# Tuning a minibinder against the plasmid maintenance system killer protein

The target is the bacterial plasmid maintenance system killer protein.

Target sequence: MEVQYEHKKLKKLCTDEREMKKKRSDIAGKLRLRIKALETAKSVGELSTHDPLGEWHQLSADRDGQWAGKLSGNYRLVIRPHDATEPWNSVTVTVIEIDDYH

Starting binder sequence: MSEEERERKRRRGLIAWIIGQLIAAVLRAFLRENDGELTEEEEAEFIKLLAEHWEELRRKYGARVEEIDPEAEARAIRERIEALYERIKREQ

Predicted complex (target, then binder):
Amino acid sequence: MEVQYEHKKLKKLCTDEREMKKKRSDIAGKLRLRIKALETAKSVGELSTHDPLGEWHQLSADRDGQWAGKLSGNYRLVIRPHDATEPWNSVTVTVIEIDDYH
Amino acid sequence: MSEEERERKRRRGLIAWIIGQLIAAVLRAFLRENDGELTEEEEAEFIKLLAEHWEELRRKYGARVEEIDPEAEARAIRERIEALYERIKREQ
């Protein structure tokens, strides 16, 4: 898929292995896997089969229209599929943030 | 694109997502049952197997994703996972 980033700092963290290991060594391995899945899957709907351990799912409530993949027990990678009506058919996503959750 | 084609594409995308989640859940359950028994390299073999299974389904059914039997595919991927597991353990 086409992968866009909310801002430059996030893009560097998600695409530069050295930056990833320097700043987020706790999640670097999983972050690399989640980003690779976004780059290689043909659509959002194929993330589950391309990255089955990523636990990709749609978020609800105040994060409506956002999706997440698991980075650790405490962190998730939040994306926005560009097709708001049929998000699983999206071929372009924006990586929004790494979210701390419990 | 006609309204009929748009509706068909929408339905196919949702069905594909649901089936993908089902077969991914089968793999996650298996790996949870065998936690600590497999190396990261061995786990990657199972992830590759699931991706291959999905690609075979895509090739066989194409746009006819509604004809996929989810329970039959859950059984099929489970059998393939078990066969791979036995091969890995035999080689240890």
């Amino acid at each position: 898929m086409e992968v866009q980033y909310e801002h430059k700092k996030l893009k560097k963290l998600c695409t530069d292995e050295r930056e990833m290991k320097k700043k987020r060594s706790d999640i670097a391995g999983k972050l690399r896997l989640r980003i690779k899945a976004l780059e290689t899957a043909k659509s959002v709907g194929e993330l589950s089969t391309h990255d089955p351990l990523g636990e990709w799912h749609q978020l609800s409530a105040d994060r409506d229209g956002q999706w997440a993949g698991k980075l650790s027990g405490n962190y998730r990678l939040v994306i926005r599929p560009h097709d708001a009506t049929e998000p699983w058919n999206s071929v372009t996503v924006t990586v929004i943030e790494i979210d701390d959750y419990h | 694109m006609s309204e009929e084609e748009r509706e068909r594409k929408r339905r196919r995308g949702l069905i594909a997502w649901i089936i993908g989640q089902l077969i991914a859940a089968v793999l996650r359950a298996f790996l949870r049952e065998n936690d600590g028994e497999l190396t990261e390299e061995e786990e990657a073999e199972f992830i590759k197997l699931l991706a291959e299974h999905w690609e075979e389904l895509r090739r066989k059914y194409g746009a006819r994703v509604e004809e996929i039997d989810p329970e039959a595919e859950a059984r099929a991927i489970r059998e393939r996972i078990e066969a791979l597991y036995e091969r890995i353990k035999r080689e240890q």

Every structure and every effect on binding here is a computational prediction, not a measurement.

## The helix faces around target G45 to T49

The W17->Y variant is built from the starting design, our first incumbent, and is predicted to bind neither more strongly nor more weakly. On binder helix 1, W17 lies against target G45, S48, W56 and W67. Tyrosine keeps G45 and W67 and trades the other two for target W88. A smaller aromatic ring seems adequate here, but with no clear gain, W17 stays.

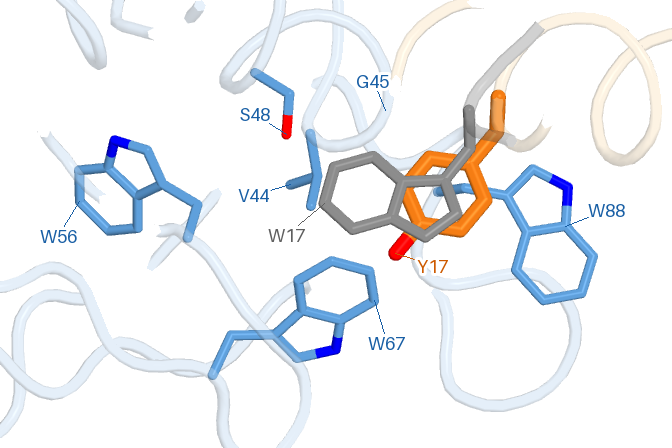
W17->Y near target G45, S48, W56, W67 and W88, with the old side chain gray, the new one orange and target residues blue. Only one of the repeated predictions is pictured each time, with dashes for its possible hydrogen bonds; some don't hold up in repeat predictions, and the text doesn't count them.

Introduced into helix 2, L50->K is a large setback for predicted binding. The leucine rests on target T49, whereas the lysine variant has no reliable bound pose. A likely reason is the cost of partly burying a charge where a hydrophobic side chain sat. L50 is kept.

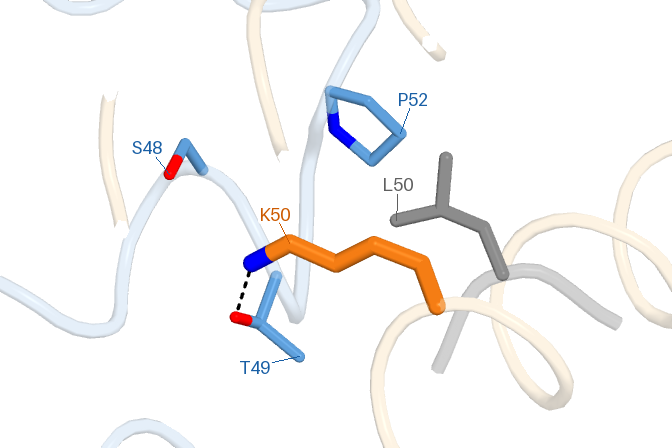
L50->K beside target S48, T49 and P52.

Given G20->W, modelled binding drops sharply. G20 on helix 1 just grazes target S48 and T49, and with tryptophan the binder can no longer be placed with confidence. Glycine often marks a spot where two surfaces approach closely, so a large, rigid ring probably has nowhere to go. The incumbent stands.

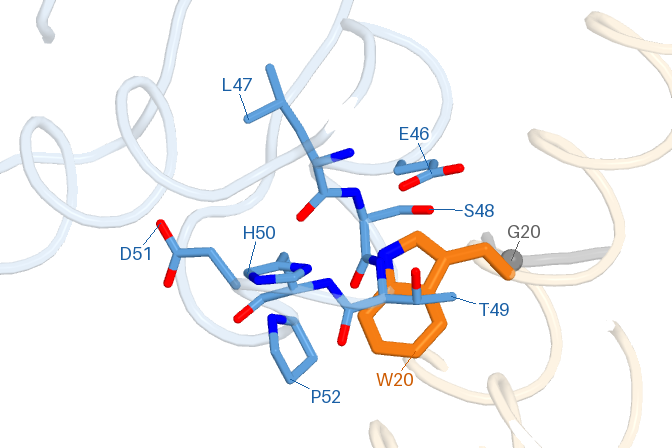
G20->W laid onto the earlier design's pose, with target residues E46 through P52.

The variant combining W17->F, L50->R and W54->Q is predicted to be a far worse binder than the incumbent and is dropped. It shrinks the ring facing target W56 and W67 and puts polar side chains in place of two hydrophobic ones that cover target T49. No dependable pose results. A charge at binder position 50 is again a suspect, but the three effects cannot be separated.

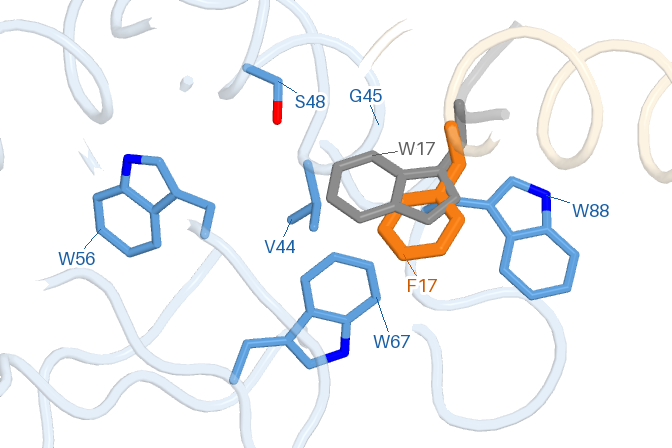
W17->F with target G45, S48, W56, W67 and W88.

Built from the same incumbent, the W54->H variant is the stronger binder in the prediction. On helix 2, tryptophan simply leans on target T49, while histidine forms a hydrogen bond with it. Threonine carries a hydroxyl, so a compact polar ring plausibly suits it better.

Elsewhere, binder E40 gains a salt bridge to target R32 and binder A24 settles on target S48, although binder E43 comes near the like-charged target D51. Binder W17 and Q21 stop packing against target S48, and binder L50 leaves target T49, which suggests that this particular leucine contact is dispensable. The H54 variant becomes the incumbent.

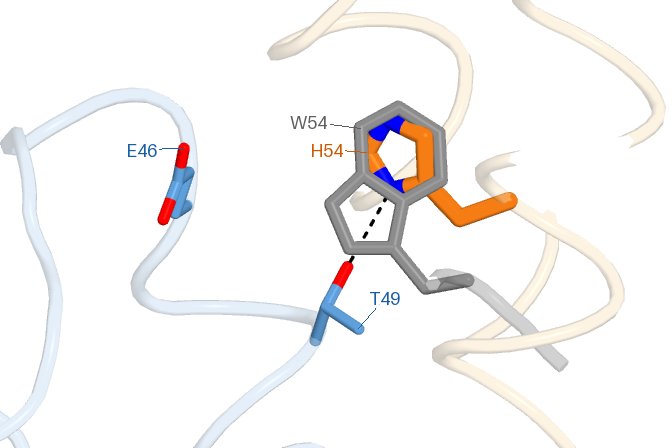
W54->H next to target E46 and T49.

## The edges near target K36, H50 and W88

A44->E is a neutral change for computed binding. The alanine on helix 2 has no consistent target contact, and glutamate reaches out to form a salt bridge with target K36. Exposed ion pairs often yield little because both charges are already well served by water, which may be the case here. The mutation is not carried forward.

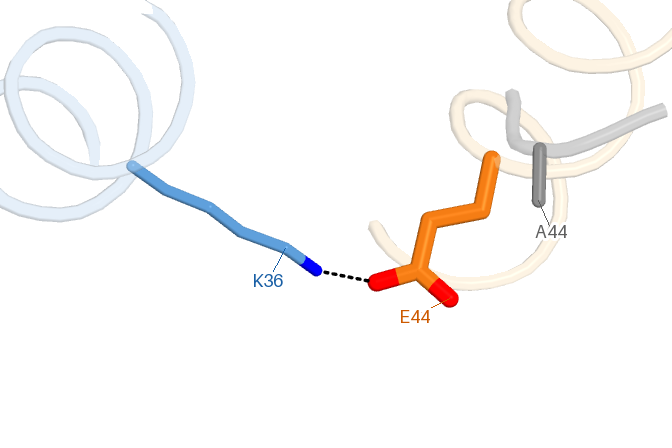
A44->E and target K36.

With R10->Y, G13->S and Q21->S together on helix 1, predicted binding falls steeply. Binder Y10 still touches target E86 but lacks the backbone hydrogen bond that R10 makes to target W88. Binder S13 adds packing on target W88 and a hydrogen bond to target N89, both of which glycine only skims. Meanwhile, binder S21 loses the glutamine's hydrogen bonds to target S48 and the target W56 backbone. The losses may outweigh the gains, though no single mutation can be blamed, and none is kept.

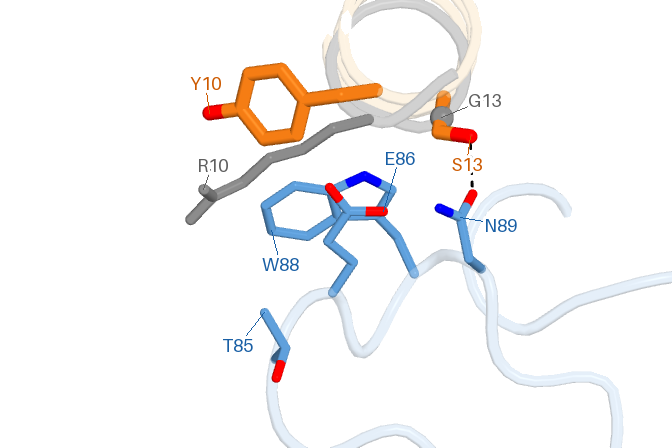
R10->Y and G13->S by target T85, E86, W88 and N89.

The variant carrying R10->Y, I23->S and I47->Q is expected to bind worse than the incumbent. Binder Y10 lies against target E86 and W88, again without the backbone hydrogen bond. Binder S23 gives up a faint contact with target T49, and Q47 on helix 2 meets target H50 and P52 just as isoleucine does. Replacing two hydrophobic side chains with polar ones could loosen the packing, but the contacts do not single out a cause. All three are discarded.

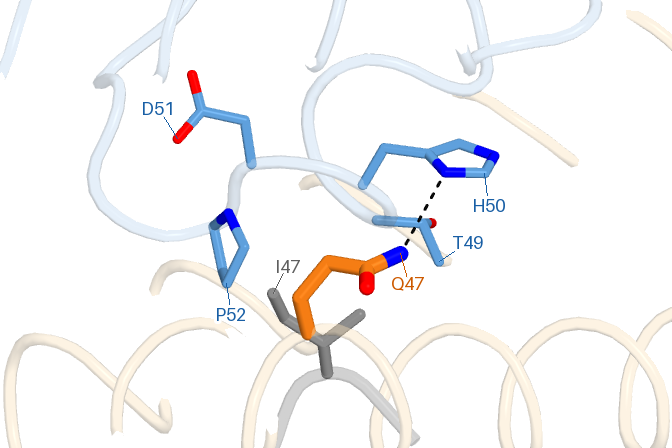
I47->Q against target T49, H50, D51 and P52.

## Helix 1 along target P52 and G45

The A24->I variant is modelled as a much weaker binder than the incumbent. Alanine's methyl group nestles against target S48 and P52, and the isoleucine variant finds no trustworthy pose. The space probably fits a methyl and little more, so a branched side chain would push the helix away. A24 stays.

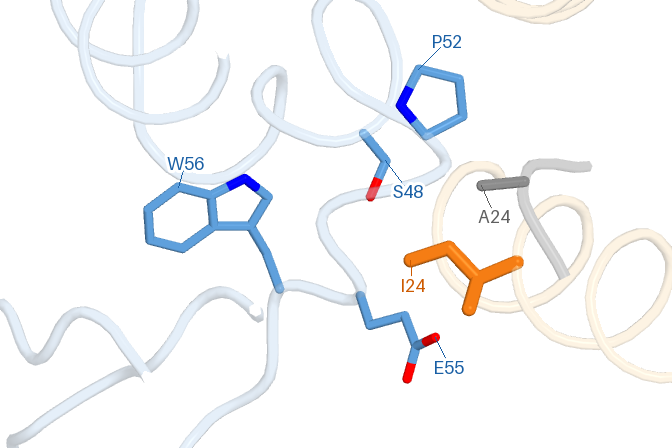
A24->I among target S48, P52, E55 and W56.

One turn along the helix, R28->E is a major setback for predicted binding. Arginine hydrogen-bonds to the backbone of target P52 and lies along target L53 and E55, whereas the glutamate variant cannot be docked convincingly. Glutamate cannot donate that hydrogen bond and would bring a negative charge toward target E55. Either could explain the result, and R28 is retained.

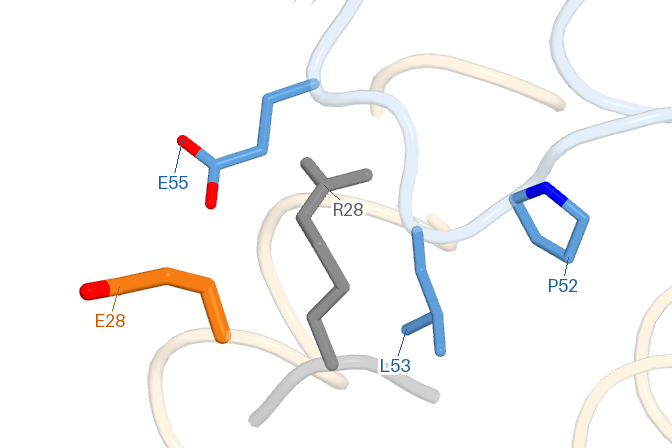
R28->E beside target P52, L53 and E55.

Given A16->G, computed binding stays about level. Alanine and glycine both merely brush target G45, so the methyl group appears to contribute little to this interface. The incumbent keeps A16.

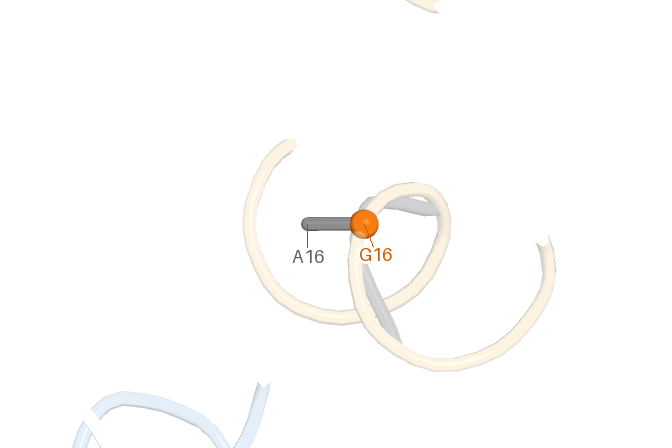
A16->G, with no target residue close enough to be drawn.

The variant pairing W17->F with E43->Q is a worse predicted binder than the incumbent. Binder F17 holds on to target G45, W67 and W88 but no longer reaches W56. On helix 2, Q43 removes the like-charge pairing with target D51 while loosening its contact with target L53. Binder R58 gains a salt bridge to target E46, and binder E40 loses its bridge to target R32. These mixed changes leave the cause unclear, and the variant is set aside.

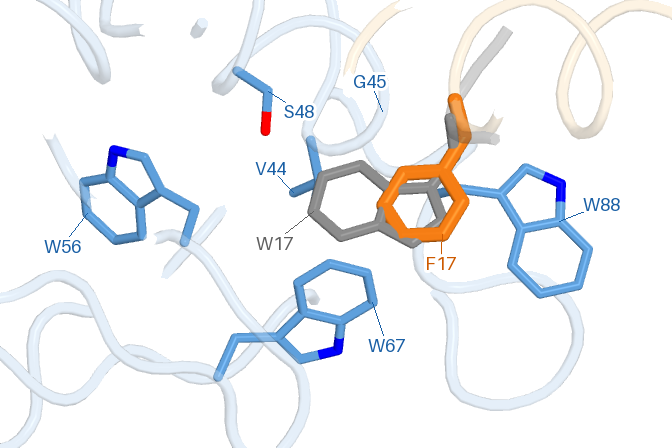
W17->F among target G45, W56, W67 and W88.

The variant with G20->T, R28->I and A51->S comes out far weaker in the prediction, so the incumbent remains. Binder G20 and A51 sit at the very edge of contact with target T49, binder R28 grips the loop around target P52, and the variant has no credible pose. Isoleucine cannot replace arginine's hydrogen bond, and branched threonine may crowd position 20, but neither effect is isolated.

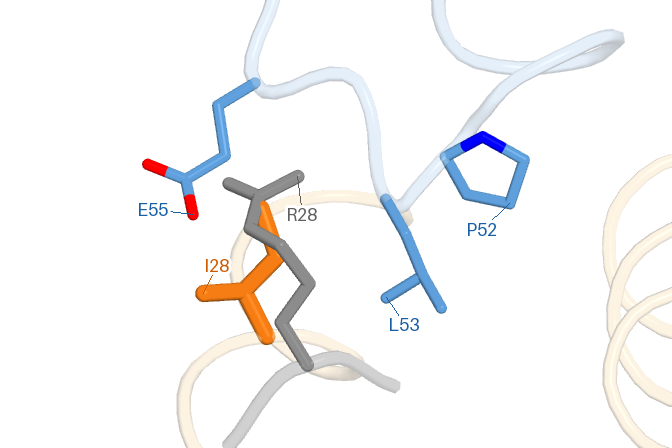
R28->I facing target P52, L53 and E55.

## Both helices across target G45 to L53

Introduced together, G20->S and E43->Q are an improvement for modelled binding. Where glycine hardly reaches the target, binder S20 hydrogen-bonds to the target G45 backbone and fits against target E46, S48 and T49. Binder Q43 sheds the charge near target D51 and only lightly touches target L33 and L53. Binder A16 and the W17 backbone also engage target G45, and binder H54 meets target E46, while binder Q21 loses its bond to the target W56 backbone.

Serine may be just small enough to fill the gap while offering a hydroxyl to its polar lining. Neither mutation is tested alone, however, so the credit belongs to the pair, and both enter the new incumbent.

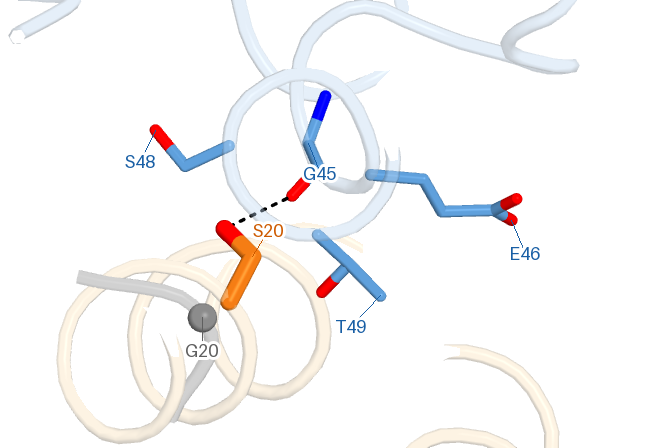
G20->S with target G45, E46, S48 and T49.

With A16->L, Q43->Y and I47->L, expected binding drops a long way. In the incumbent, binder A16 sits on target G45, binder Q43 skirts target L33 and L53, and binder I47 covers target H50 and P52. The variant's pose is too uncertain to read contacts from. Extra bulk at positions 16 and 43, or altered branching at 47, could spoil the fit. None is adopted.

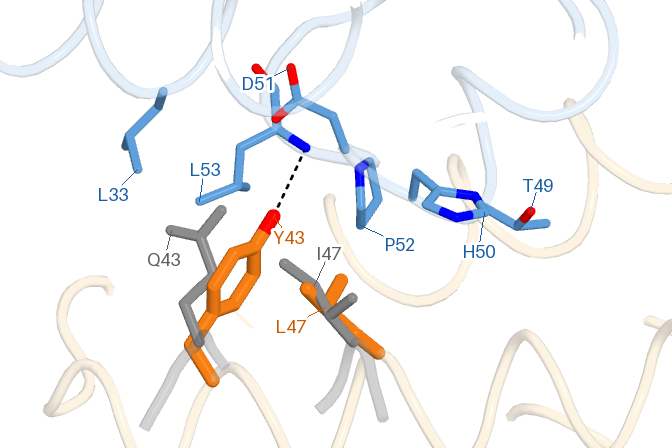
I47->L and Q43->Y near target L33, H50, P52 and L53.

The variant combining W17->F, I47->V and P70->V is predicted to bind better than the incumbent and replaces it. Binder F17 retains target G45, W67 and W88, giving up W56 and the backbone hydrogen bond to G45. The smaller binder V47 still covers target H50 and P52. Position 70, on helix 3, has no persistent target contact as either proline or valine.

Binder S20 now adds hydrogen bonds to the backbones of target S48 and T49 and to the T49 side chain, though its packing on S48 goes. Binder A16 also leaves target G45, and the binder K9 backbone lets go of target N89. Smaller side chains may let the helices reseat around the serine, but no one mutation can claim the gain. Since W17->F also appears in a losing variant, it has to be judged in context.

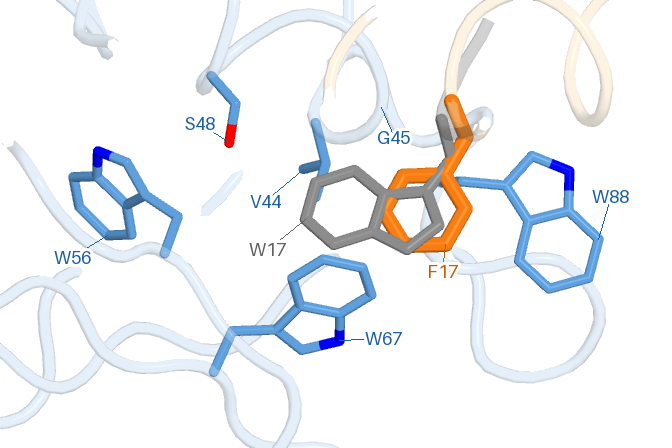
W17->F surrounded by target V44, G45, S48, W56, W67 and W88.

The S20->K variant, built from this new incumbent, is computed to be the weaker binder. Lysine exchanges serine's hydrogen bonds to target G45, S48 and T49 for a salt bridge with target E46. Binder R58 loses its own bridge to that glutamate, and binder H54 loses its hydrogen bond to target T49. Gains elsewhere, including a salt bridge from binder R10 to target E86, do not make up the difference. Flexible lysine can apparently snake out of the tight site, but at the cost of the polar network, so S20 stays.

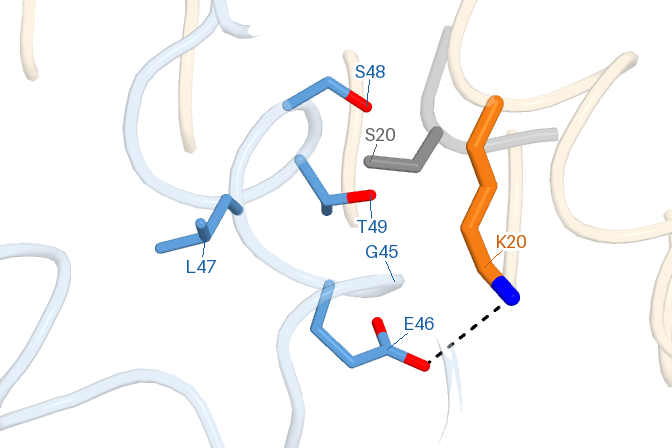
S20->K alongside target G45, E46, L47, S48 and T49.

## The whole interface

The best design carries W17->F, G20->S, E43->Q, I47->V, W54->H and P70->V. It is predicted to bind far better than the starting design, and its interface is modelled with confidence.

Final binder sequence: MSEEERERKRRRGLIAFIISQLIAAVLRAFLRENDGELTEEEQAEFVKLLAEHHEELRRKYGARVEEIDVEAEARAIRERIEALYERIKREQ

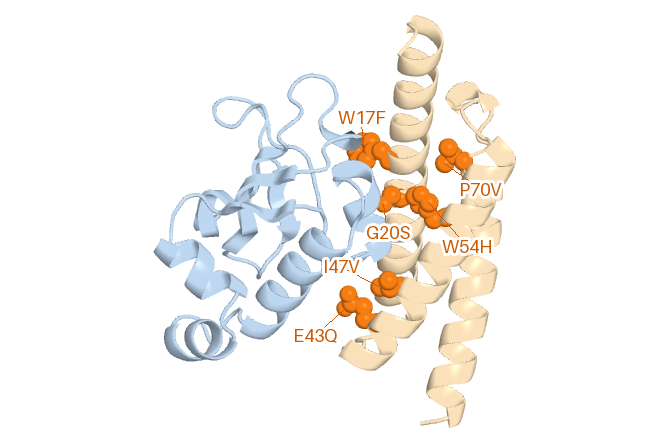
The final complex, with the target pale blue, the binder pale orange and side chains that differ from the start as orange spheres.

The predictions favor compact hydrogen-bonding side chains around target G45 to T49. Binder S20 bonds to the backbone there and to T49, binder H54 also bonds to T49, and binder Q21 bonds to S48. Of these, only the histidine is shown to help as a single mutation from the start, while serine beats lysine in a direct comparison.

On one side of this polar center, the models favor an aromatic ring at binder position 17 against target G45, W67 and W88, with binder L14 and R10 covering target W88 and E86. On the other, target P52 and L53 take hydrophobic packing from binder A24, L27, L31, V47 and L50, while binder R28 bonds to the P52 backbone. The best design has a neutral Q43 and salt bridges from binder E40 and R58 to target R32 and E46, although an extra bridge to target K36 brings no predicted benefit.

The predictions argue against tryptophan or lysine at binder position 20, branched bulk at 24, charge reversal at 28 and a positive charge at 50. They favor a close fit, with small residues where the helices meet the target most tightly and hydrogen-bond partners for its exposed backbone.